The target is the DUF1488 domain-containing protein from Sphingomonas montanisoli.

Target sequence: MPYRTAIIGNLDLVEIDREGPIPAFVGKIDNRTLIVRFDVAALAKVAGKVGSGESVARALQARAPAIQAAAQTLLKGGFWTETEDGIEILVTALDL

Starting binder, an antibody Fv with a heavy chain (HC) and a light chain (LC), each numbered sequentially: VH: EVQLVQSGAEVKKPGASVKVSCKASGYSFTQGLVYWVRQAPGQGLEWIGEILLRLGDTNFNEKFKSRATLTVDTSTSTAYLELSSLRSEDTAVYYCARQTHEFYWGQGTLVTVSS VL: DIQMTQSPSSLSASVGDRVTITCKASQNIDRVLAWFQQKPGKAPKGLIRSASILASGVPSRFSGSGSGTDFTLTISSLQPEDFATYYCQQLDSTPLTFGQGTKVEIK

Structure prediction before any mutation:
């Protein structure tokens, strides 16, 4: 069943290595991993102009309830992709 | 850029079936959800159902559930809608649509059902 | 099923006018609502997602607002290319129902 009725539960802040540590939230929907990623504008909006990886991570953690709500809306609306590893939701600056 | 390219127009008689294809390009390493919508001439939009491309899970509008089949060919990134026991009121443009980060719609497939 | 009721069904306006279209859901759909524009012979074009967030490339004269059951699409200064039919769609629960449409005609 496509995930429209699924409730996003607890999200843990982690770092995803693509070209260096990039913060993301990870959780589960049913038996699949959920990855909540951010575009550059969203990170800038949450963390301000500058920050090390640690200061960006703290800013994201402080906004975790808003990020979870944004992700839930995107999930219901079908704005996500699916990979072998799980479900991926991109939260943009406009979603926050 | 993601594109959804649909098969060409169809003319069918009542009682027949039609199979419309929707081929996705620009996202061969990404899978997700495709849904189908139809629009009868001069009318509004009606959601038919959806399919998860990777796993084949479906949801249907109950109105179509007994006559509609949604399938997917993952090797070609193509989704299919088959509608059986066609009636004249099934005459419509059939659209596939997908949402990943933006809205993506196929160009539409006109299905005409007439004697 | 969630019924989506649009108002008005049609309207006529002049270039430069402010146009407001409303959409009412038969139950709470939070902000899980999209707006589409459709021109004759064309597929719908997504304008707004999550009630208020413009899709990429959509002009800033379009805006959306609302949450729960009452939603509004606003065109702040109508342009000739905005002549179209507009639909809302709830994406909260299946079936993903559309409003009946609002045809915008230019005087």
């Amino acid at each position: 069943m496509p995930y429209r009725t699924a409730i996003i539960g607890n999200l843990d802040l982690v770092e995803i290595d693509r070209e260096g540590p990039i913060p993301a939230f990870v959780g589960k929907i049913d038996n699949r991993t959920l990855i909540v990623r951010f575009d550059v504008a969203a990170l800038a909006k949450v963390a301000g102009k500058v920050g090390s990886g640690e200061s960006v991570a703290r800013a994201l953690q402080a906004r975790a309830p808003a990020i979870q709500a944004a992700a839930q809306t995107l999930l219901k609306g079908g704005f996500w992709t699916e990979t072998e590893d799980g479900i991926e939701i991109l939260v943009t600056a406009l979603d926050l | 850029e993601v594109q959804l390219v649909q098969s060409g127009a169809e003319v069918k008689k009542p009682g027949a079936s039609v199979k419309v294809s929707c081929k996705a390009s620009g996202y061969s390493f990404t899978q997700g959800l495709v849904y189908w919508v139809r629009q009868a001439p001069g009318q509004g939009l009606e959601w038919i159902g959806e399919i998860l491309l990777r796993l084949g899970d479906t949801n249907f509008n109950e109105k179509f559930k007994s006559r509609a089949t949604l399938t997917v060919d993952t090797s070609t990134s193509t989704a299919y809608l088959e509608l059986s026991s066609l009636r004249s009121e099934d005459t419509a443009v059939y659209y596939c649509a997908r949402q990943t980060h933006e809205f993506y719609w196929g160009q539409g497939t006109l299905v005409t059902v007439s004697s | 099923d969630i019924q989506m009721t649009q108002s008005p069904s049609s309207l006529s306006a002049s270039v430069g006018d402010r146009v407001t279209i409303t959409c009412k859901a038969s139950q709470n759909i939070d902000r899980v609502l999209a707006w589409f524009q459709q021109k004759p012979g064309k597929a719908p074009k997504g304008l707004i997602r999550s009630a208020s967030i413009l899709a990429s490339g959509v002009p800033s004269r379009f805006s959306g607002s609302g949450s729960g059951t009452d939603f509004t699409l606003t065109i702040s200064s109508l342009q000739p290319e905005d002549f179209a039919t507009y639909y809302c769609q709830q994406l909260d629960s299946t079936p993903l129902t559309f409003g009946q449409g609002t045809k915008v005609e230019i005087k």

Every structure and every effect described here was computed; nobody measured binding, so all outcomes are predictions.

The first variant carried the substitution LC R49Y, in the light-chain framework. Given this change, the binder was predicted to bind the target worse. R49 had rested against the target's F79 and formed a salt bridge with its D95; Y49 kept only the F79 contact. Tyrosine has no positive charge to offer an aspartate, which probably accounts for much of the loss. Two heavy-chain contacts also went: L33 with P2, and a backbone hydrogen bond between T100 and W80. R49 stayed.

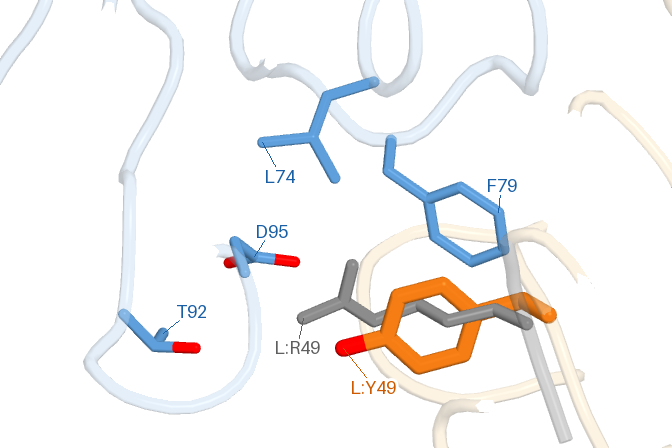
Close-up of LC R49Y, with the old side chain in gray, the new one in orange and target residues L74, F79, T92 and D95 in blue. In every panel, a dashed line is a polar contact in that particular model; only those that persist from model to model count as bonds in the text.

The next substitution was HC R54S, in CDR-H2. The variant's grip on the target was predicted neither to tighten nor to loosen. R54 had lain against the target's E82, but also close to R32, a residue of the same charge. S54 made a hydrogen bond to E82 instead. A small polar side chain may have served E82 well enough while removing the crowding of like charges. The incumbent was unchanged.

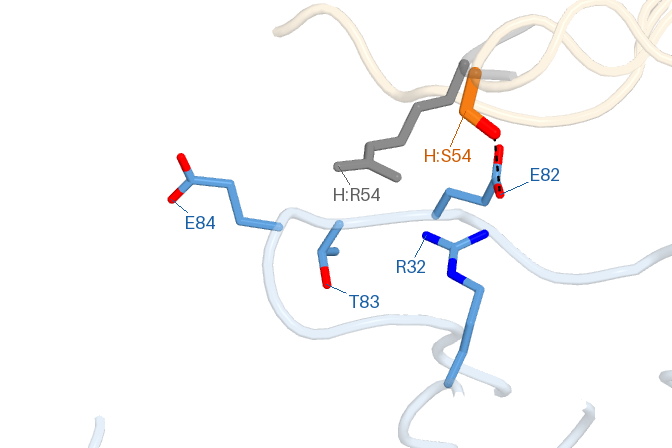
Close-up of HC R54S, with target residues R32, E82, T83 and E84.

HC G32S followed, in CDR-H1. The predicted binding call against the target was no change. G32 had only grazed the target's W80, and S32 did no more than that. A serine adds little bulk, so with so slight a contact before and after, there was probably little for the substitution to alter. Glycine was kept.

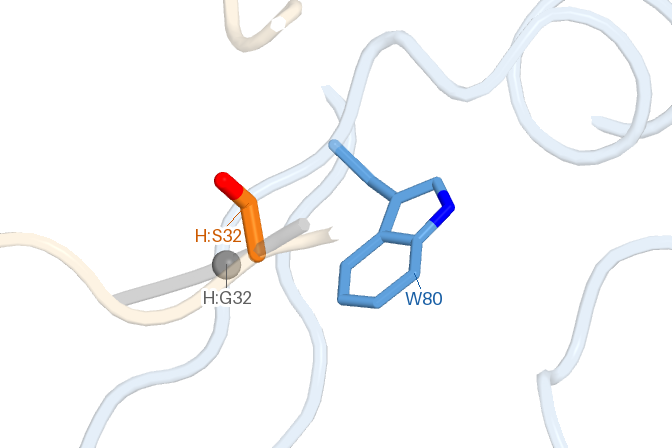
Close-up of HC G32S, with target residue W80.

LC L96G, in CDR-L3, came next: a binder predicted to be tighter than the incumbent. L96 had sat against the target's R4, whereas G96 made no lasting contact with the target at all. Elsewhere, HC L33 lost its contact with P2, and HC D57 lost both its contact with M1 and its hydrogen bond to the M1 backbone. A shorter contact list does not explain a gain. One possibility is that leucine, being greasy, was a poor partner for a charged arginine. G96 was carried forward into a new incumbent.

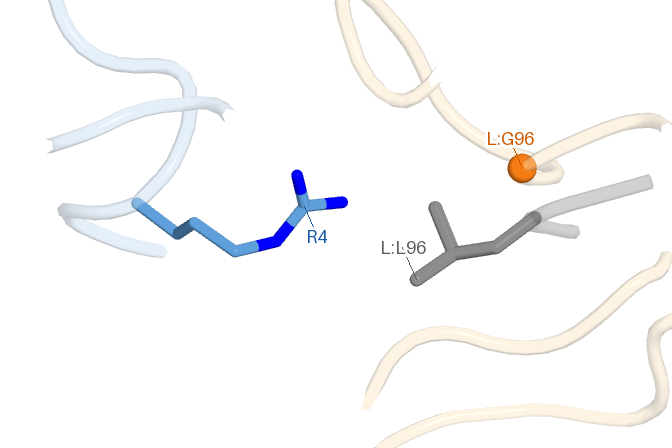
Close-up of LC L96G, with target residue R4.

On this new background, HC N59K was introduced in CDR-H2. With it, the binder was predicted to bind the target no differently. N59 had touched the target's P2; K59 moved its contact to Y3. HC E50 also gained contact and a hydrogen bond with Y3, and HC R54 reached E84. These additions brought no predicted benefit, and the contacts do not say why. N59 remained.

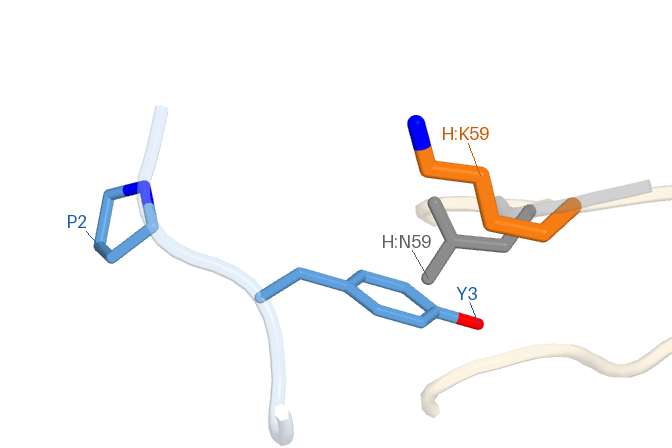
Close-up of HC N59K, with target residues P2 and Y3.

HC F103V trimmed a side chain in CDR-H3. The variant's grip on the target was predicted to hold steady, neither tighter nor looser. F103 had pressed against the target's F79, and V103 did the same. Both side chains are hydrophobic, so the smaller one was probably adequate here. Around it, the backbones of HC G32, L53 and L55 gained hydrogen bonds to E82, while N59 lost its contact with P2. The substitution was not adopted.

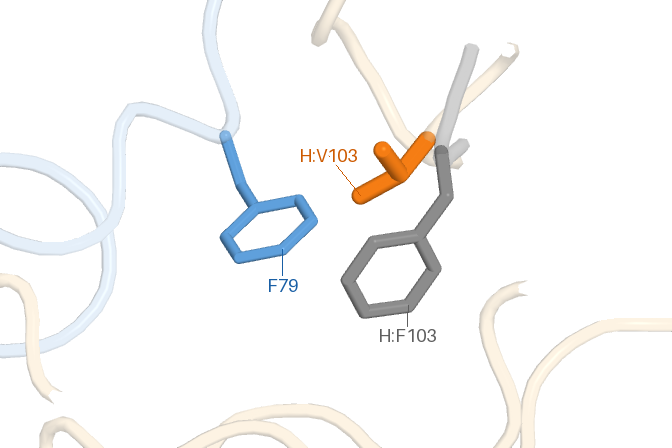
Close-up of HC F103V, with target residue F79.

LC V32S was made in CDR-L1. The predicted binding call against the target was a loss. V32 had rested on the target's T73 and K76; S32 scarcely met either. Serine is smaller and more polar than valine, so it probably gave up useful nonpolar contact. The backbone hydrogen bond from LC L91 to R4 disappeared as well, and its share of the loss cannot be separated out. Valine stayed in the incumbent.

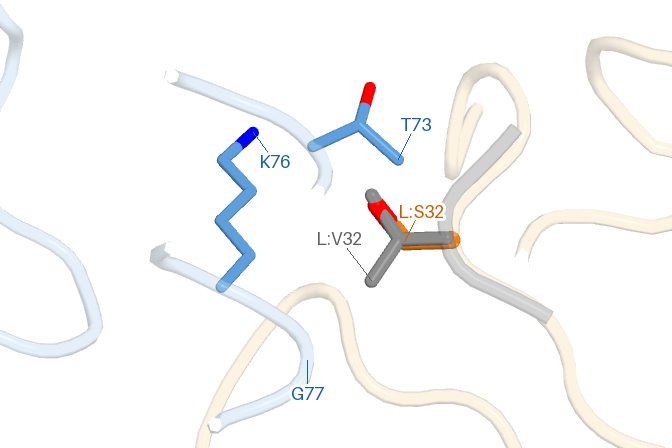
Close-up of LC V32S, with target residues T73, K76 and G77.

HC E50R reversed a charge in CDR-H2, giving a binder predicted to be far looser than the incumbent. E50 had formed a salt bridge with the target's R4. R50 kept only a faint contact with R4 and Y3. Placing a positive side chain where a negative one had paired with arginine most likely turned attraction into repulsion. HC N59 also lost P2, and LC L91 lost its backbone hydrogen bond to R4. E50 was retained.

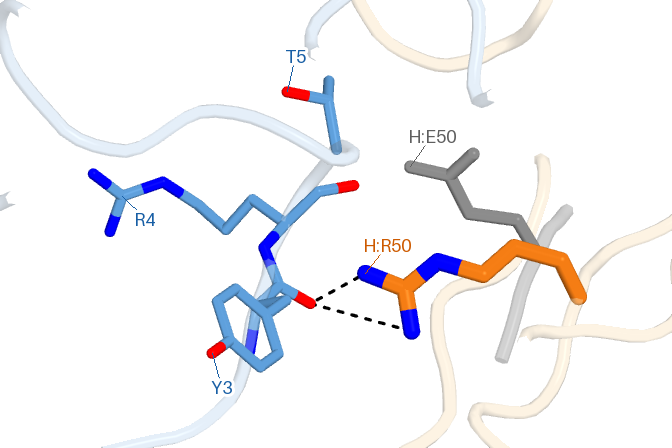
Close-up of HC E50R, with target residues Y3, R4 and T5.

HC N59S returned to a CDR-H2 position already tested with lysine. Given serine there, the binder was predicted to bind the target about as well as before. N59 had touched the target's P2, and S59 only brushed it. Since neither the shift to Y3 in the lysine variant nor this near-loss of contact mattered to the prediction, the N59 contact probably contributes little. The incumbent kept its asparagine.

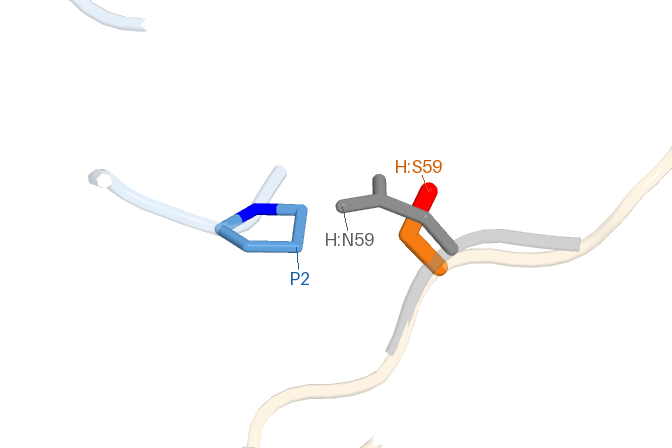
Close-up of HC N59S, with target residue P2.

HC Q99N shortened a side chain in CDR-H3 while keeping its amide group. The variant's grip on the target was predicted to tighten. The side chain of Q99 had made a hydrogen bond to the backbone of the target's G77 and had rested on F79. N99 preserved both interactions and added contact with G78. The shorter amide probably suited this glycine-containing stretch more closely. N99 joined G96 in the incumbent.

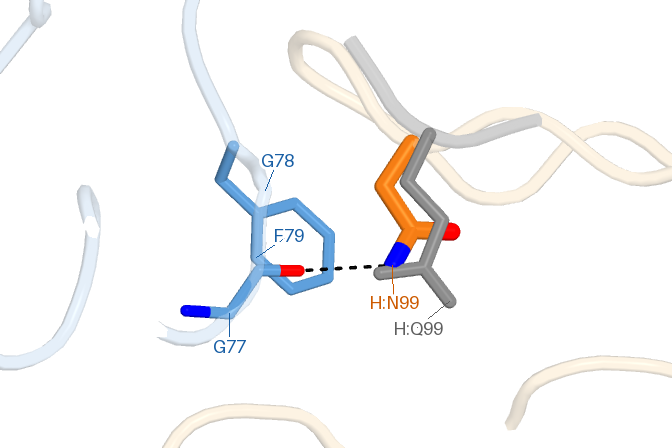
Close-up of HC Q99N, with target residues G77, G78 and F79.

LC S50N was then tried in CDR-L2. The predicted binding call against the target was a loss. S50 had only skimmed the target's T73 and D95, while N50 settled against T73. In the heavy chain, R54 gained E84 but lost its salt bridge with E82, L55 gained Y3, and the N99 backbone gained a hydrogen bond with the F79 backbone. This mixed picture does not settle the cause, though the larger side chain may have been unwelcome here. Serine was kept.

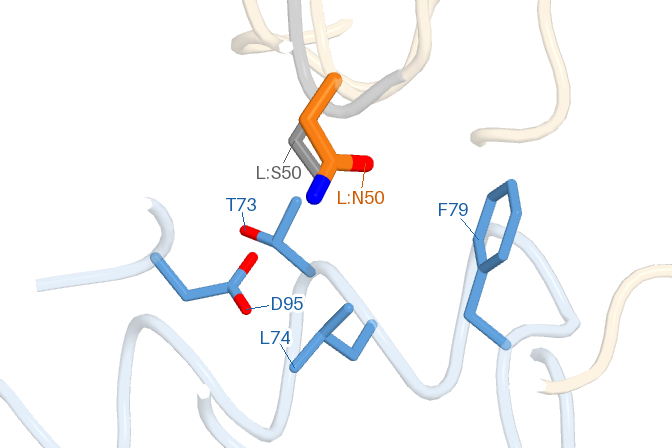
Close-up of LC S50N, with target residues T73, L74, F79 and D95.

LC R49Y was tested again, now on the improved background, and gave a binder predicted to be far looser than the incumbent. R49 still touched the target's F79 and held its salt bridge with D95. Y49 touched F79 and L74 but could not replace the bridge. As in the first test, an aromatic ring in place of a positive charge seems a poor trade beside an aspartate. The hydrogen bond from LC T94 to R4 was also lost. R49 stayed in place.

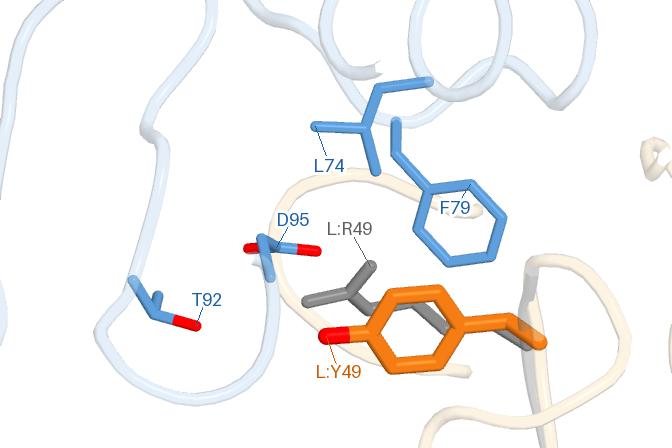
Close-up of LC R49Y on the later background, with target residues L74, F79, T92 and D95.

LC D92R reversed a charge in CDR-L3. Given this substitution, the binder was predicted to bind the target much worse. D92 had touched the target's K76 and formed a salt bridge with it. R92 still touched K76, but now with like charges close together. Repulsion between the two positive side chains is the likely reason. The incumbent kept D92.

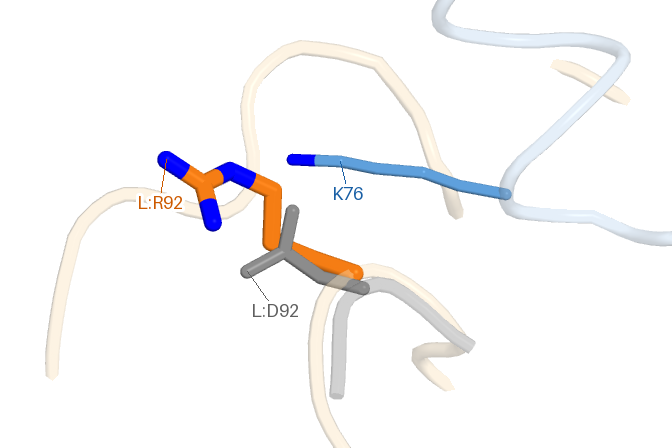
Close-up of LC D92R, with target residue K76.

LC S50I put a hydrophobic side chain at the CDR-L2 position where asparagine had been tried. The variant's grip on the target was predicted to loosen greatly. S50 had made only marginal contact with T73 and D95; I50 lay against T73, L74 and F79. LC D30 even gained a salt bridge with K76, although LC V32 lost T73 and LC T94 lost its hydrogen bond to R4. More contact at the substituted position clearly did not help. Both replacements were larger than serine, so bulk here may be the common problem. S50 remained.

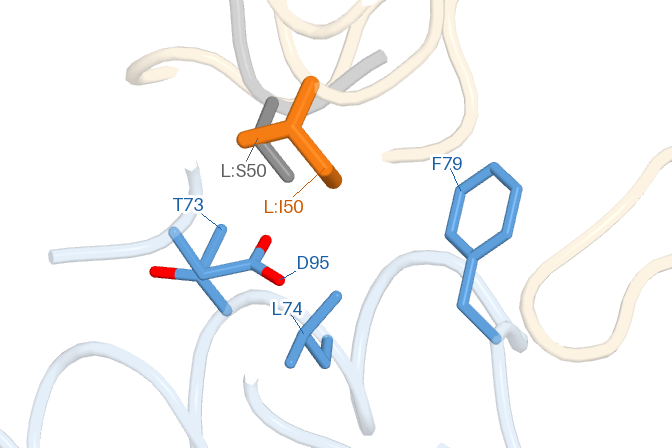
Close-up of LC S50I, with target residues T73, L74, F79 and D95.

LC D92N revisited the CDR-L3 position, this time removing its charge without reversing it. The predicted binding call against the target was no change. The salt bridge from D92 to the target's K76 gave way to a hydrogen bond from N92, and the two residues stayed in contact. A neutral polar side chain probably still suits a lysine, where a positive one does not. HC H101 lost its contact with L90, with no predicted cost to the variant as a whole. Aspartate was kept.

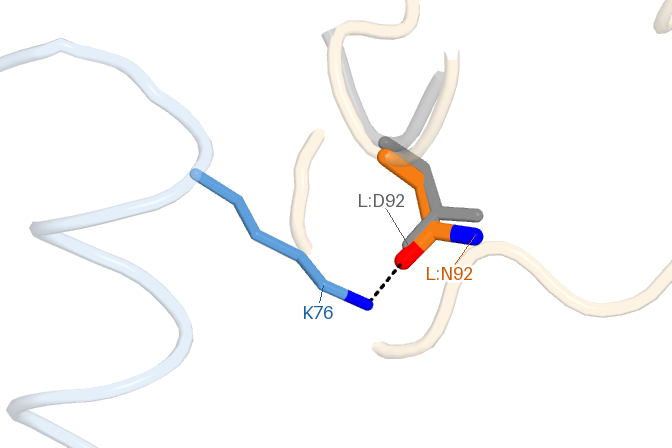
Close-up of LC D92N, with target residue K76.

LC I53D placed a negative charge in CDR-L2. The result was a binder predicted to be far looser than the incumbent. I53 had rested on the target's L94 and D95. D53 touched the same two residues, but its charge now lay close to the like charge of D95. Repulsion there, together with a poor match to hydrophobic L94, probably explains the drop. LC R49 gained contact with L74, which did not rescue the variant. Isoleucine stayed.

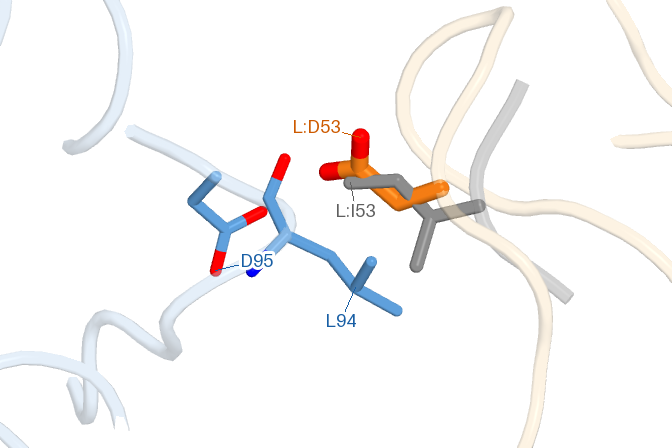
Close-up of LC I53D, with target residues L94 and D95.

HC N99A cut back the CDR-H3 side chain adopted earlier. Given alanine there, the binder was predicted to bind the target worse. N99 had made its hydrogen bond to the G77 backbone and touched G78 and F79; A99 reached only F79. Alanine is small and has no polar group, so it probably gave up too much. HC T100 also lost T81, and HC H101 lost L90. N99 was retained.

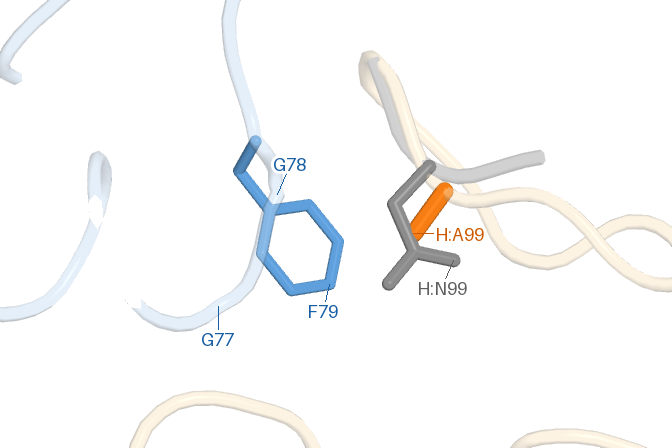
Close-up of HC N99A, with target residues G77, G78 and F79.

HC N99I tested a larger hydrophobic side chain at the same CDR-H3 position. The variant's grip on the target was predicted neither to tighten nor to loosen. I99 lost the hydrogen bond to the G77 backbone but held on to G78 and F79, and that nonpolar contact may have made up for the missing bond. Around it, the backbones of HC G32, L53 and R54 gained hydrogen bonds to E82. R54 lost its salt bridge with E82 and its closeness to R32, and T100 lost T81. The incumbent was left as it was.

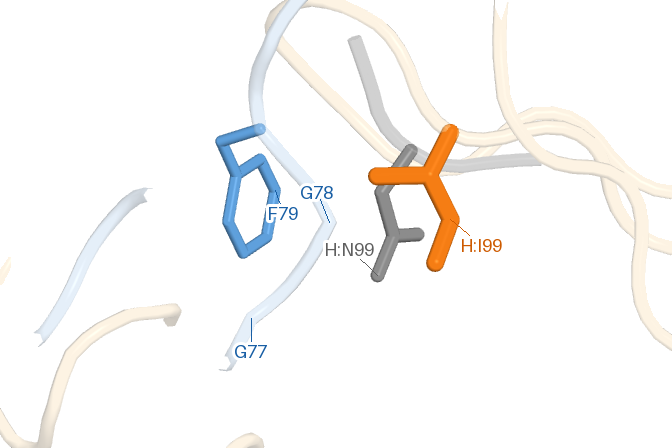
Close-up of HC N99I, with target residues G77, G78 and F79.

The best design overall was therefore the starting Fv with LC L96G and HC Q99N, predicted to bind far better than the start, with moderate confidence in its modelled interface.

Sequence of the best design: VH: EVQLVQSGAEVKKPGASVKVSCKASGYSFTQGLVYWVRQAPGQGLEWIGEILLRLGDTNFNEKFKSRATLTVDTSTSTAYLELSSLRSEDTAVYYCARNTHEFYWGQGTLVTVSS VL: DIQMTQSPSSLSASVGDRVTITCKASQNIDRVLAWFQQKPGKAPKGLIRSASILASGVPSRFSGSGSGTDFTLTISSLQPEDFATYYCQQLDSTPGTFGQGTKVEIK

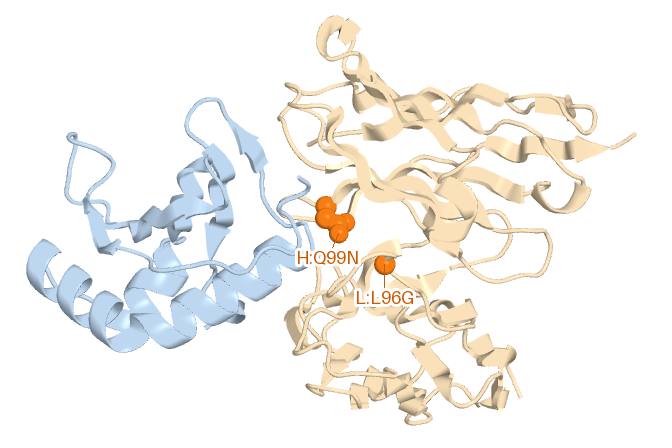
The whole complex, with the target in pale blue, the binder in pale orange and the side chains that differ from the start as orange spheres.

What the predictions favor for this target is, first, charge matched to charge. The target's R4 wants a negative side chain at HC 50, and arginine there was heavily penalized. D95 wants a positive one at LC 49, where tyrosine failed on both backgrounds. K76 accepts either aspartate or asparagine at LC 92, but not arginine.

Hydrophobic contact matters at the neighboring light-chain positions. Valine at LC 32, against T73 and K76, was favored over serine, and isoleucine at LC 53, against L94 and D95, was strongly favored over aspartate. At HC 103, F79 needs a hydrophobic partner no larger than valine, as far as the one substitution there can show.

HC 99 faces G77, G78 and F79. Asparagine was favored over glutamine and alanine, while isoleucine matched it. Reaching G78 as well as F79 therefore seems more telling than the hydrogen bond to G77 alone.

Small residues are worth keeping at two light-chain positions. At LC 50, both asparagine and isoleucine were predicted to hurt, even though they added contact. At LC 96, glycine was favored over leucine beside R4, for reasons the contacts leave open.

Other positions look tolerant: HC 59 accepted lysine or serine, HC 54 accepted serine opposite E82, and HC 32 accepted serine, all without a predicted gain. These are better places to adjust other properties than to seek affinity. The main things to avoid are like charges facing R4, K76 or D95, extra bulk at LC 50, and the assumption that more contacts mean tighter predicted binding.